The target was the UPAR/Ly6 domain-containing protein of Tribolium castaneum.

Target sequence: MARVYSLKCYYCGSENCESPSEDNCDEEETYCVAVKIDPEKKDTDYVTAMGCATENIAKSTCRDVKQRGEGNCYDCQEDLCNEKLPELK

Starting nanobody, numbered sequentially along the chain: QVQLVESGGGLAQAGGSLRLSCAASGRTLGLNAMAWFRQPPGKEREFVAAGVWSAGSTYYADSVKGRFTISRDNAKNTVYLQMNSLKPEDTAVYYCAASFGISIRRAKYYFYWGQGTQVTVSS

Here is the predicted structure of the unmutated complex.
Amino acid sequence: MARVYSLKCYYCGSENCESPSEDNCDEEETYCVAVKIDPEKKDTDYVTAMGCATENIAKSTCRDVKQRGEGNCYDCQEDLCNEKLPELK
Amino acid sequence: QVQLVESGGGLAQAGGSLRLSCAASGRTLGLNAMAWFRQPPGKEREFVAAGVWSAGSTYYADSVKGRFTISRDNAKNTVYLQMNSLKPEDTAVYYCAASFGISIRRAKYYFYWGQGTQVTVSS
């Protein structure tokens, strides 16, 4: 029987976030994260990712992405809650 | 997009030391983590160490804690792995990897990889 307790998140690398896979998180990974960055502000060649994270990593990564003004990021704690990439501001 | 270049591998005696380097170039914006993995002969690739820049934190596999130290050059996208008290079981191809720093210990979350550098530790 599959484990009921582990958080499940959408998972993707930079090329496949339009059709992400599912990933079962490790015990310490209690957050899902989604991030989108436009580092050259060209509205092309985005850097995107989704996946499982520890609390410290989720919070620090999203804070850093937002502070640099190059993208957006969110975290959440329910199964498959990171389905959509964040909108850029 | 991102190129990672490892250097510093080679042959060492048990109890000796080696220092590996990994320089990242290309489109490195958005990279928040760099890590070392290794693949021992006949085994699967395994996590060794990582640094996460936004958190200023480092992570180690239990098998290397106290012997290996990951660090970076503050001015460059370069990380180092100082390997002390080497053991024959440290023999492996060592790979540098980079990611956005979401999941840290699992290879599937690293999307950029170097070609690897051989470390051989003889008894």

All structures and effects on binding described here were computed by structure prediction, and none was measured in the laboratory.

The first mutant, V52→I with G101→A, was a better predicted binder than the starting nanobody. In CDR2, V52 had rested against the target's I57, which isoleucine only grazed. In CDR3, A101 kept the backbone hydrogen bond to target T61. The binder's S54 gained a hydrogen bond to target D64, and its F100 reached target I37. Alanine may have steadied the loop, but neither change was tested alone. This mutant became the reference.

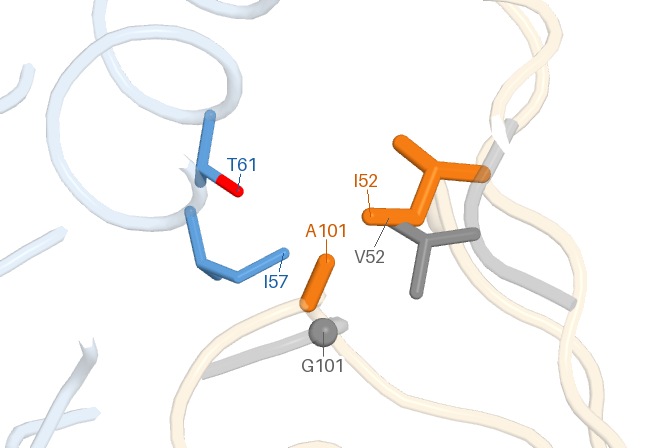
V52→I and G101→A beside target I57 and T61, with old side chains in gray, new ones in orange and target residues in blue. These views use one predicted model apiece and draw its polar contacts as dashes; the discussion ignores those that don't recur across predictions.

Y109→H with Y112→F gave a large predicted loss, and the complex could not be modelled reliably. In CDR3, Y109 had lain against target Y11, D23 and G51, hydrogen bonding to D23 and the backbone of C52, whereas Y112 only brushed target S14. The likelier cause was therefore the shorter histidine failing to span tyrosine's site.

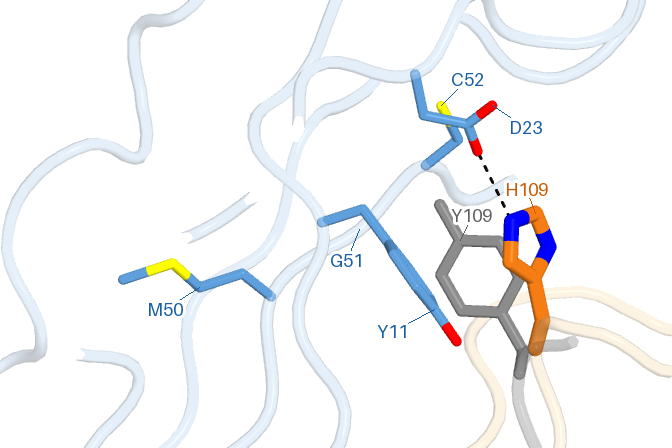
Y109→H with target Y11, D23, M50, G51 and C52.

Combining Y109→R and F111→L was also expected to reduce affinity sharply, and left the binding mode uncertain. The binder's F111 had covered target Y11, C12 and G13, so both aromatic rings around Y11 were removed. Arginine could in principle pair with target D23, but probably could not mimic a flat, rigid ring.

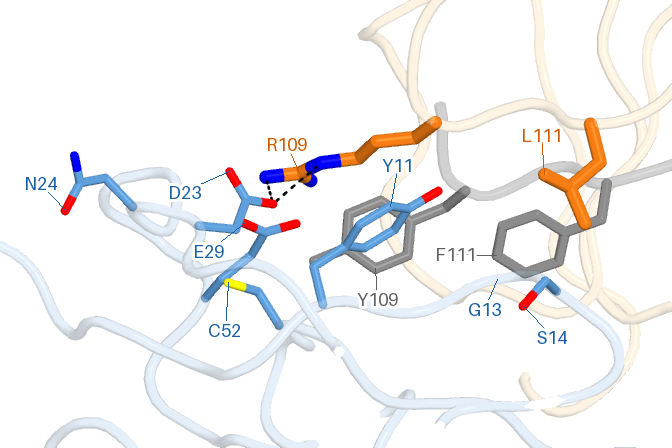
Y109→R and F111→L with target Y11, G13, S14, D23, N24, E29 and C52.

The mutant carrying F100→Y and Y109→T was a much poorer predicted binder. In CDR3, F100 had sat on a hydrophobic patch of target V35, I37, V47 and A49. Tyrosine kept only V47, perhaps because its hydroxyl suited that surface badly. T109 still touched target Y11 and made a backbone hydrogen bond to it, but lost the bonds to D23 and C52.

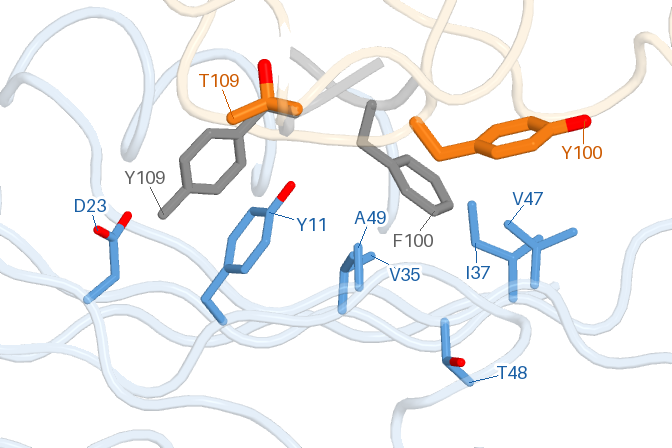
F100→Y and Y109→T with target Y11, D23, V35, I37, V47, T48 and A49.

A large predicted loss followed R27→L with S103→F, for which no dependable complex emerged. R27, in CDR1, had only skimmed target E40 and D45 in the reference. S103, in CDR3, had hydrogen bonded to target E29 and paired backbone to backbone with C52. Phenylalanine cannot make the side-chain bond, and its bulk may have disrupted the pairing.

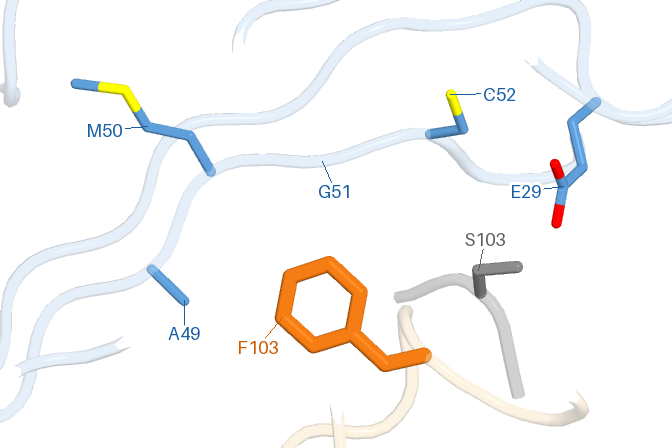
S103→F with target E29, A49, M50, G51 and C52.

R27→G with Y109→M was expected to reduce affinity greatly. G27 made no lasting contact. M109 lay along target Y11, C12 and G13 without tyrosine's hydrogen bonds, and the binder's S103 lost its bond to target E29. A new salt bridge from binder R105 to target D26 apparently did not compensate, suggesting that hydrophobic bulk alone was not enough at 109.

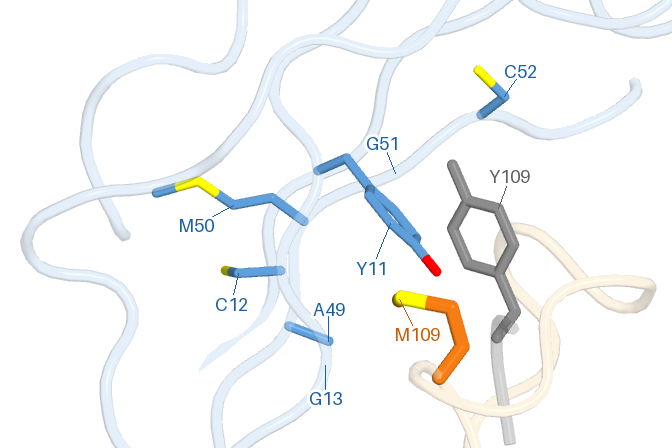
Y109→M with target Y11, C12, G13 and A49 through C52.

I52→Q with F111→L made a poorer predicted binder. Glutamine traded a marginal contact with target I57 for a hydrogen bond to S60. Leucine slid from target Y11 and C12 towards S14, keeping G13. Losing the ring's contact with Y11 may have outweighed the new bond, although glutamine could itself have been unfavorable.

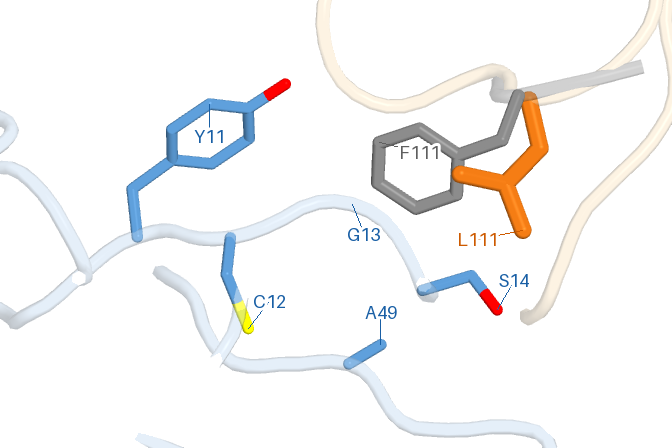
F111→L with target Y11, C12, G13, S14 and A49.

Pairing N32→D with Y109→R produced a large predicted loss and no trustworthy placement of the nanobody. N32, in CDR1, had been at the fringe of target T61 and D64, where a negative charge might be repelled. The removal of Y109 and its hydrogen bonds, however, seemed the stronger explanation.

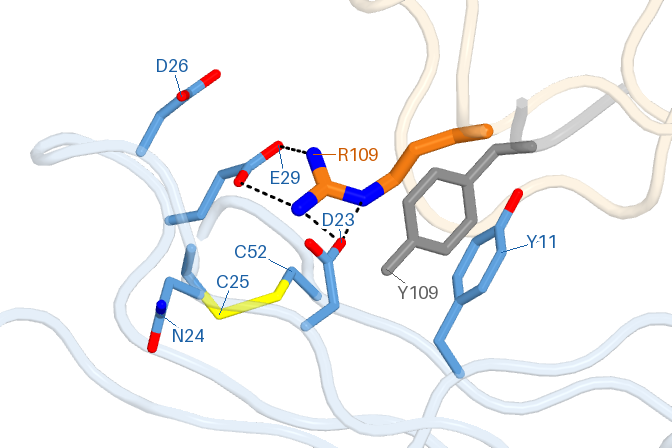
Y109→R with target Y11, D23 through D26, E29 and C52.

With I52→V and A101→N, the nanobody was a far poorer predicted binder. The restored valine made no persistent contact, and N101 lost the backbone hydrogen bond to target T61, scarcely reaching that residue. Since the starting design had also carried valine, asparagine was the likelier cause, possibly being too large to let the loop approach the target's helix.

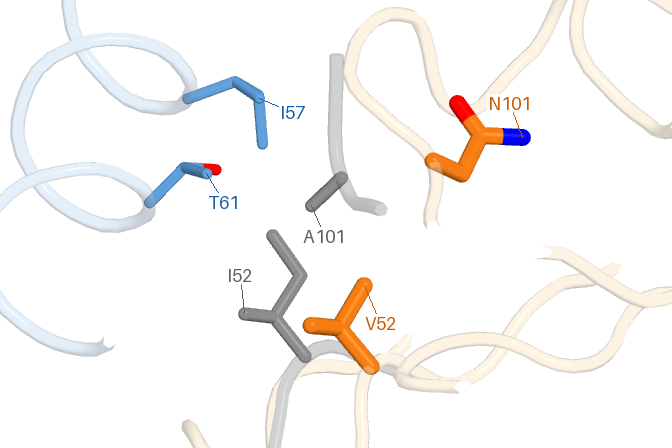
I52→V and A101→N beside target I57 and T61.

N32→W with Y59→S was expected to reduce affinity substantially. Tryptophan reached target V35, I37 and V65, while the binder's F100 lost V35, as though the rings competed for space. In CDR2, serine gave up the contact Y59 had made with target I57. Either effect could have contributed.

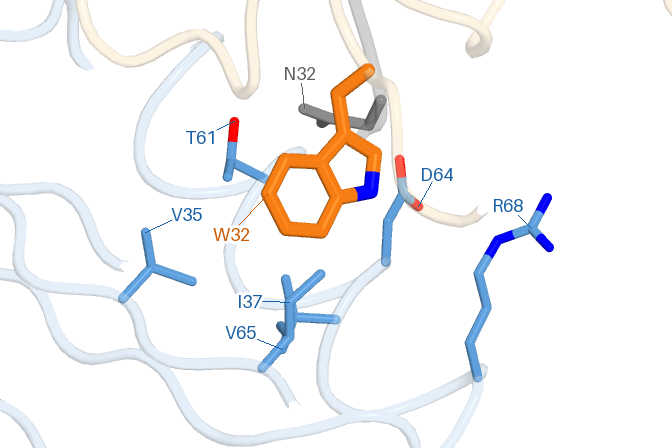
N32→W with target V35, I37, T61, D64, V65 and R68.

The combination of R27→P and F111→N brought a large predicted loss, with the binding mode unresolved. Proline may have distorted CDR1, and the small, polar asparagine was probably a poor substitute for a ring lying over target Y11, C12 and G13.

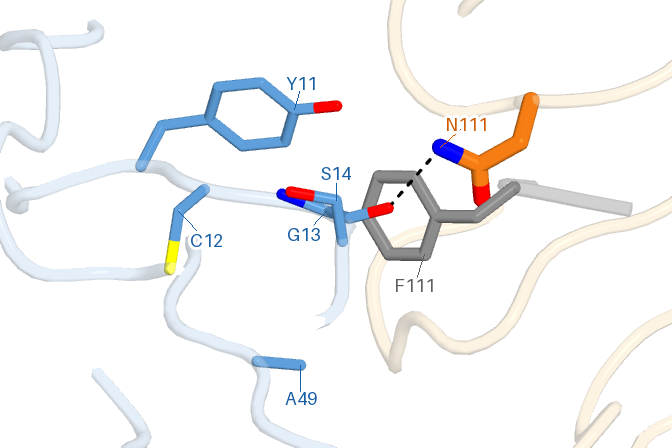
F111→N with target Y11 through S14 and A49.

R27→N with F111→H likewise gave a much poorer predicted binder that could not be placed reliably. Histidine kept a ring at 111, so the surface around target Y11 may have needed a nonpolar one. The loss of the binder's R27, near acidic target E40 and D45, could also have mattered.

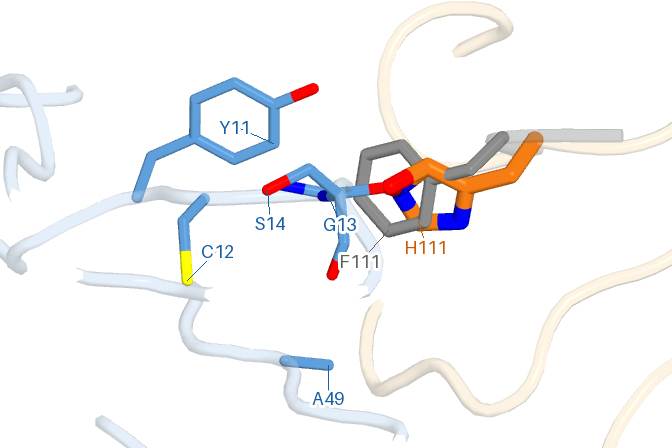
F111→H with target Y11 through S14 and A49.

N32→D with S103→N left predicted affinity about the same, and the reference was retained. D32 stayed clear of the target. N103 hydrogen bonded to target E29 and the backbone of C52, so a modest polar side chain seemed able to do serine's job. The tolerance of D32 here also pointed to Y109→R as the cause of their earlier joint loss.

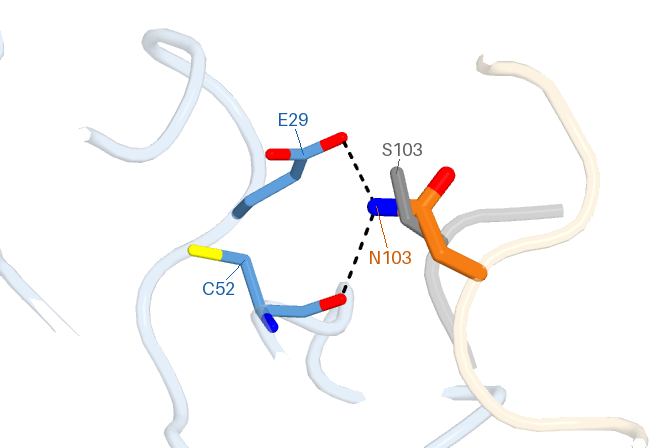
S103→N with target E29 and C52.

G30→F with A101→G came out as a predicted loss. In CDR1, G30 had lain loosely near target I37, P39, R68 and E70, and phenylalanine settled against P39 and V47. G101 kept the backbone bond to target T61, but the binder's S54 lost its bond to target D64. The added hydrophobic contact was evidently not enough, and the cost could not be assigned to either change.

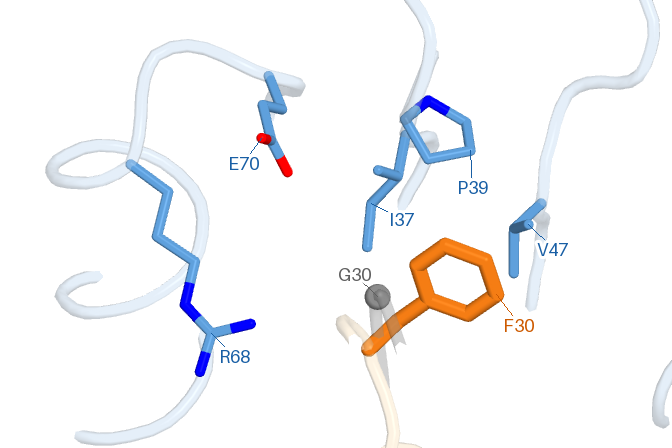
G30→F with target I37, P39, V47, R68 and E70.

T28→D with S99→A was expected to enhance affinity. Neither original residue had held on to the target, and A99 did not either. D28, in CDR1, formed a salt bridge and a backbone hydrogen bond with target R68. The binder's N32 gained a hydrogen bond to target D64 and its F100 moved from target V47 to V65, while its R106 let go of target D26. The new charge pair was a plausible cause, though an indirect effect of A99 remained possible. This mutant became the reference.

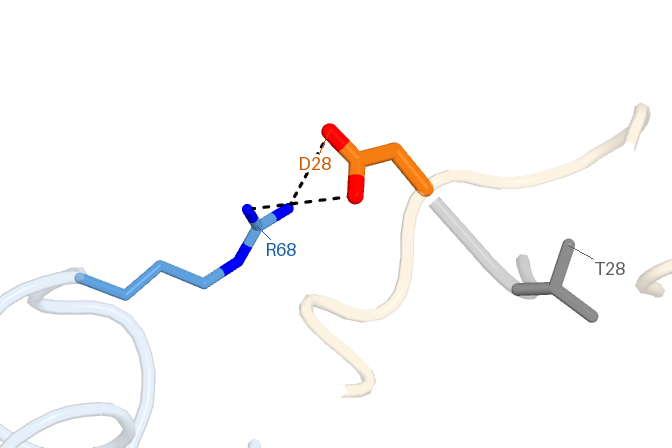
T28→D beside target R68, with the old binder laid onto the new pose.

N32→L with F100→G led to a large predicted loss. N32 had been hydrogen bonding to target T61 and D64, whereas leucine touched V47 instead. Glycine abandoned the target's V35, I37 and V65. The nanobody shifted, and its D28 lost the backbone bond to target R68. Removing polar and hydrophobic anchors together probably loosened this side of the interface.

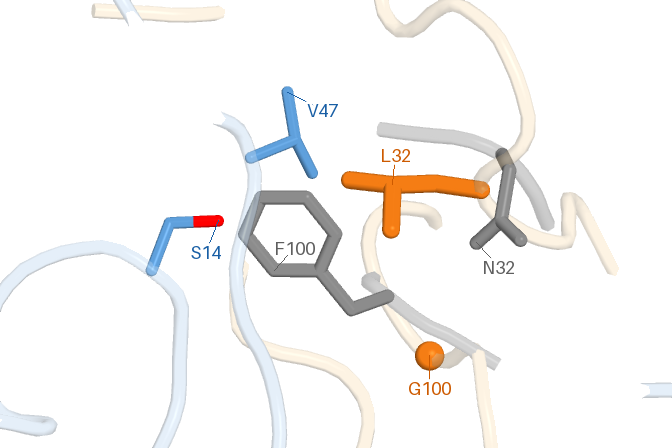
N32→L and F100→G with target S14 and V47, the old binder laid onto the new pose.

Predicted affinity was essentially unchanged by F100→V with Y112→L, which were not kept. Valine held target V35 but not I37 or V65, and leucine lost the hydrogen bond Y112 had by then formed with target E15. The contacts did not explain why this cost so little, but a smaller hydrophobic residue appeared tolerable at 100.

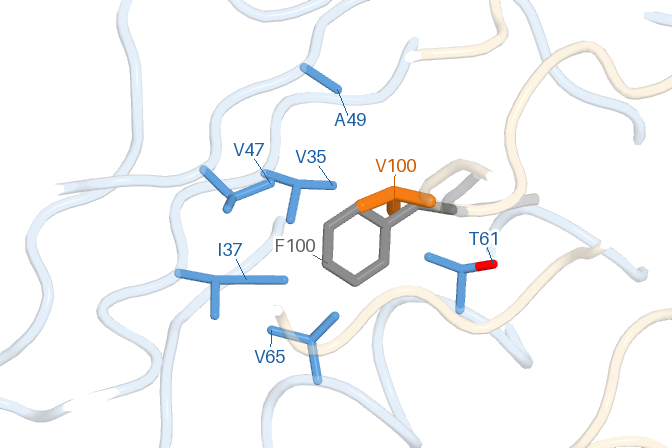
F100→V with target V35, I37, V47, A49, T61 and V65.

S57→L with I102→L yielded a better predicted binder. In CDR2, S57 had been out of contact, and leucine just brushed target N56. In CDR3, L102 kept isoleucine's contacts with target A49, M50 and G51 and exchanged C52 for V33. Leucine's different branching may have fitted these strands better, although the two changes were not separated. Both were carried into the new reference.

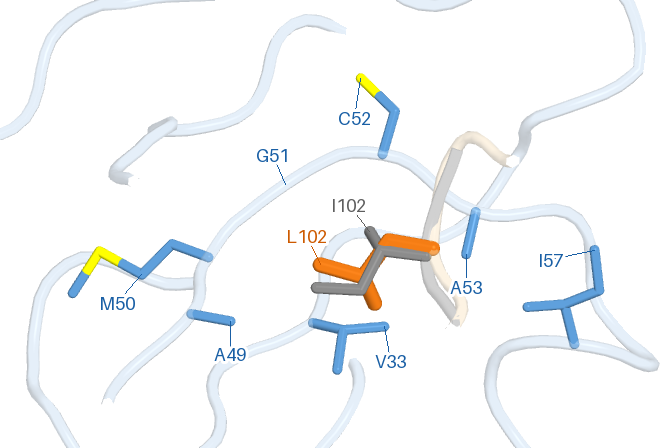
I102→L with target V33, A49 through A53 and I57.

A101→G with I104→V made no appreciable predicted difference and was not adopted. G101 preserved the backbone bond to target T61, and V104, also in CDR3, touched target I57 as isoleucine had. Glycine and alanine thus both seemed workable at 101, which cast some suspicion on G30→F for the earlier loss.

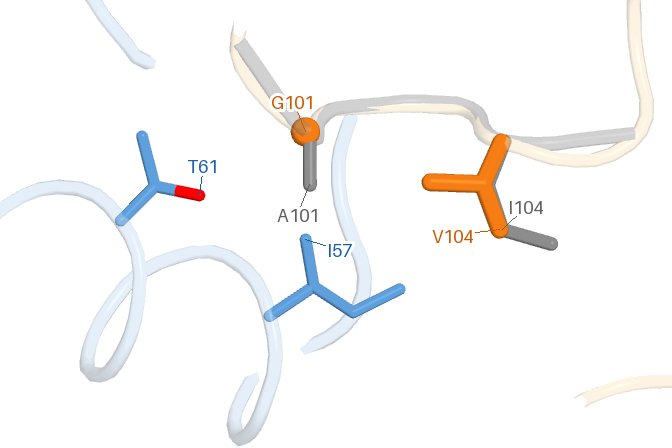
A101→G and I104→V beside target I57 and T61.

The best design carried T28→D, V52→I, S57→L, S99→A, G101→A and I102→L. It was a far better predicted binder than the starting nanobody, with a confidently modelled interface.

Final sequence: QVQLVESGGGLAQAGGSLRLSCAASGRDLGLNAMAWFRQPPGKEREFVAAGIWSAGLTYYADSVKGRFTISRDNAKNTVYLQMNSLKPEDTAVYYCAAAFALSIRRAKYYFYWGQGTQVTVSS

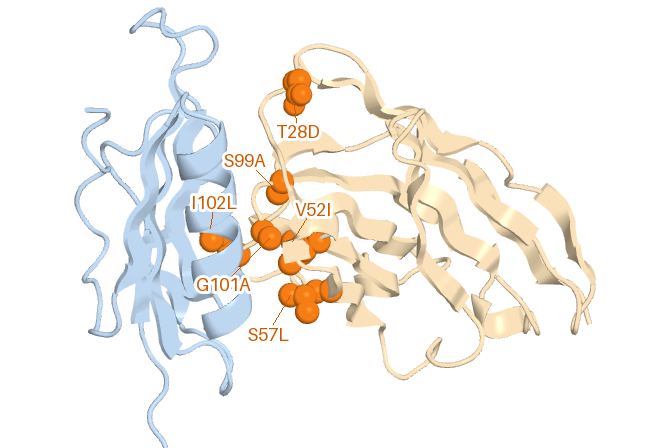
The final complex, with the target in pale blue, the binder in pale orange and side chains that differ from the start as orange spheres.

The predictions favored an interface carried mainly by CDR3. Tyrosine at binder position 109 combined a ring against target Y11 with hydrogen bonds to D23 and C52, and every mutant that replaced it suffered a large predicted loss. They also favored phenylalanine at 111, hydrophobic residues at 100 and 102 over the target's strands, a small residue at 101 beside target T61, and serine or asparagine at 103 for target E29. The binder's R106 and K108 complemented the acidic patch around target D23, though neither was varied.

Along the target's helix, the preferred design placed binder I52, Y59 and I104 against target I57, binder N32 and S54 within hydrogen-bonding reach of target D64, and binder D28 opposite target R68. It also kept R27 paired with target E40. Because changes came in pairs, individual preferences remained inferences. With that caveat, the predictions argued against replacing Y109, polar residues at 111, glycine or tyrosine at 100, asparagine at 101, and bulky rings at 30, 32 or 103.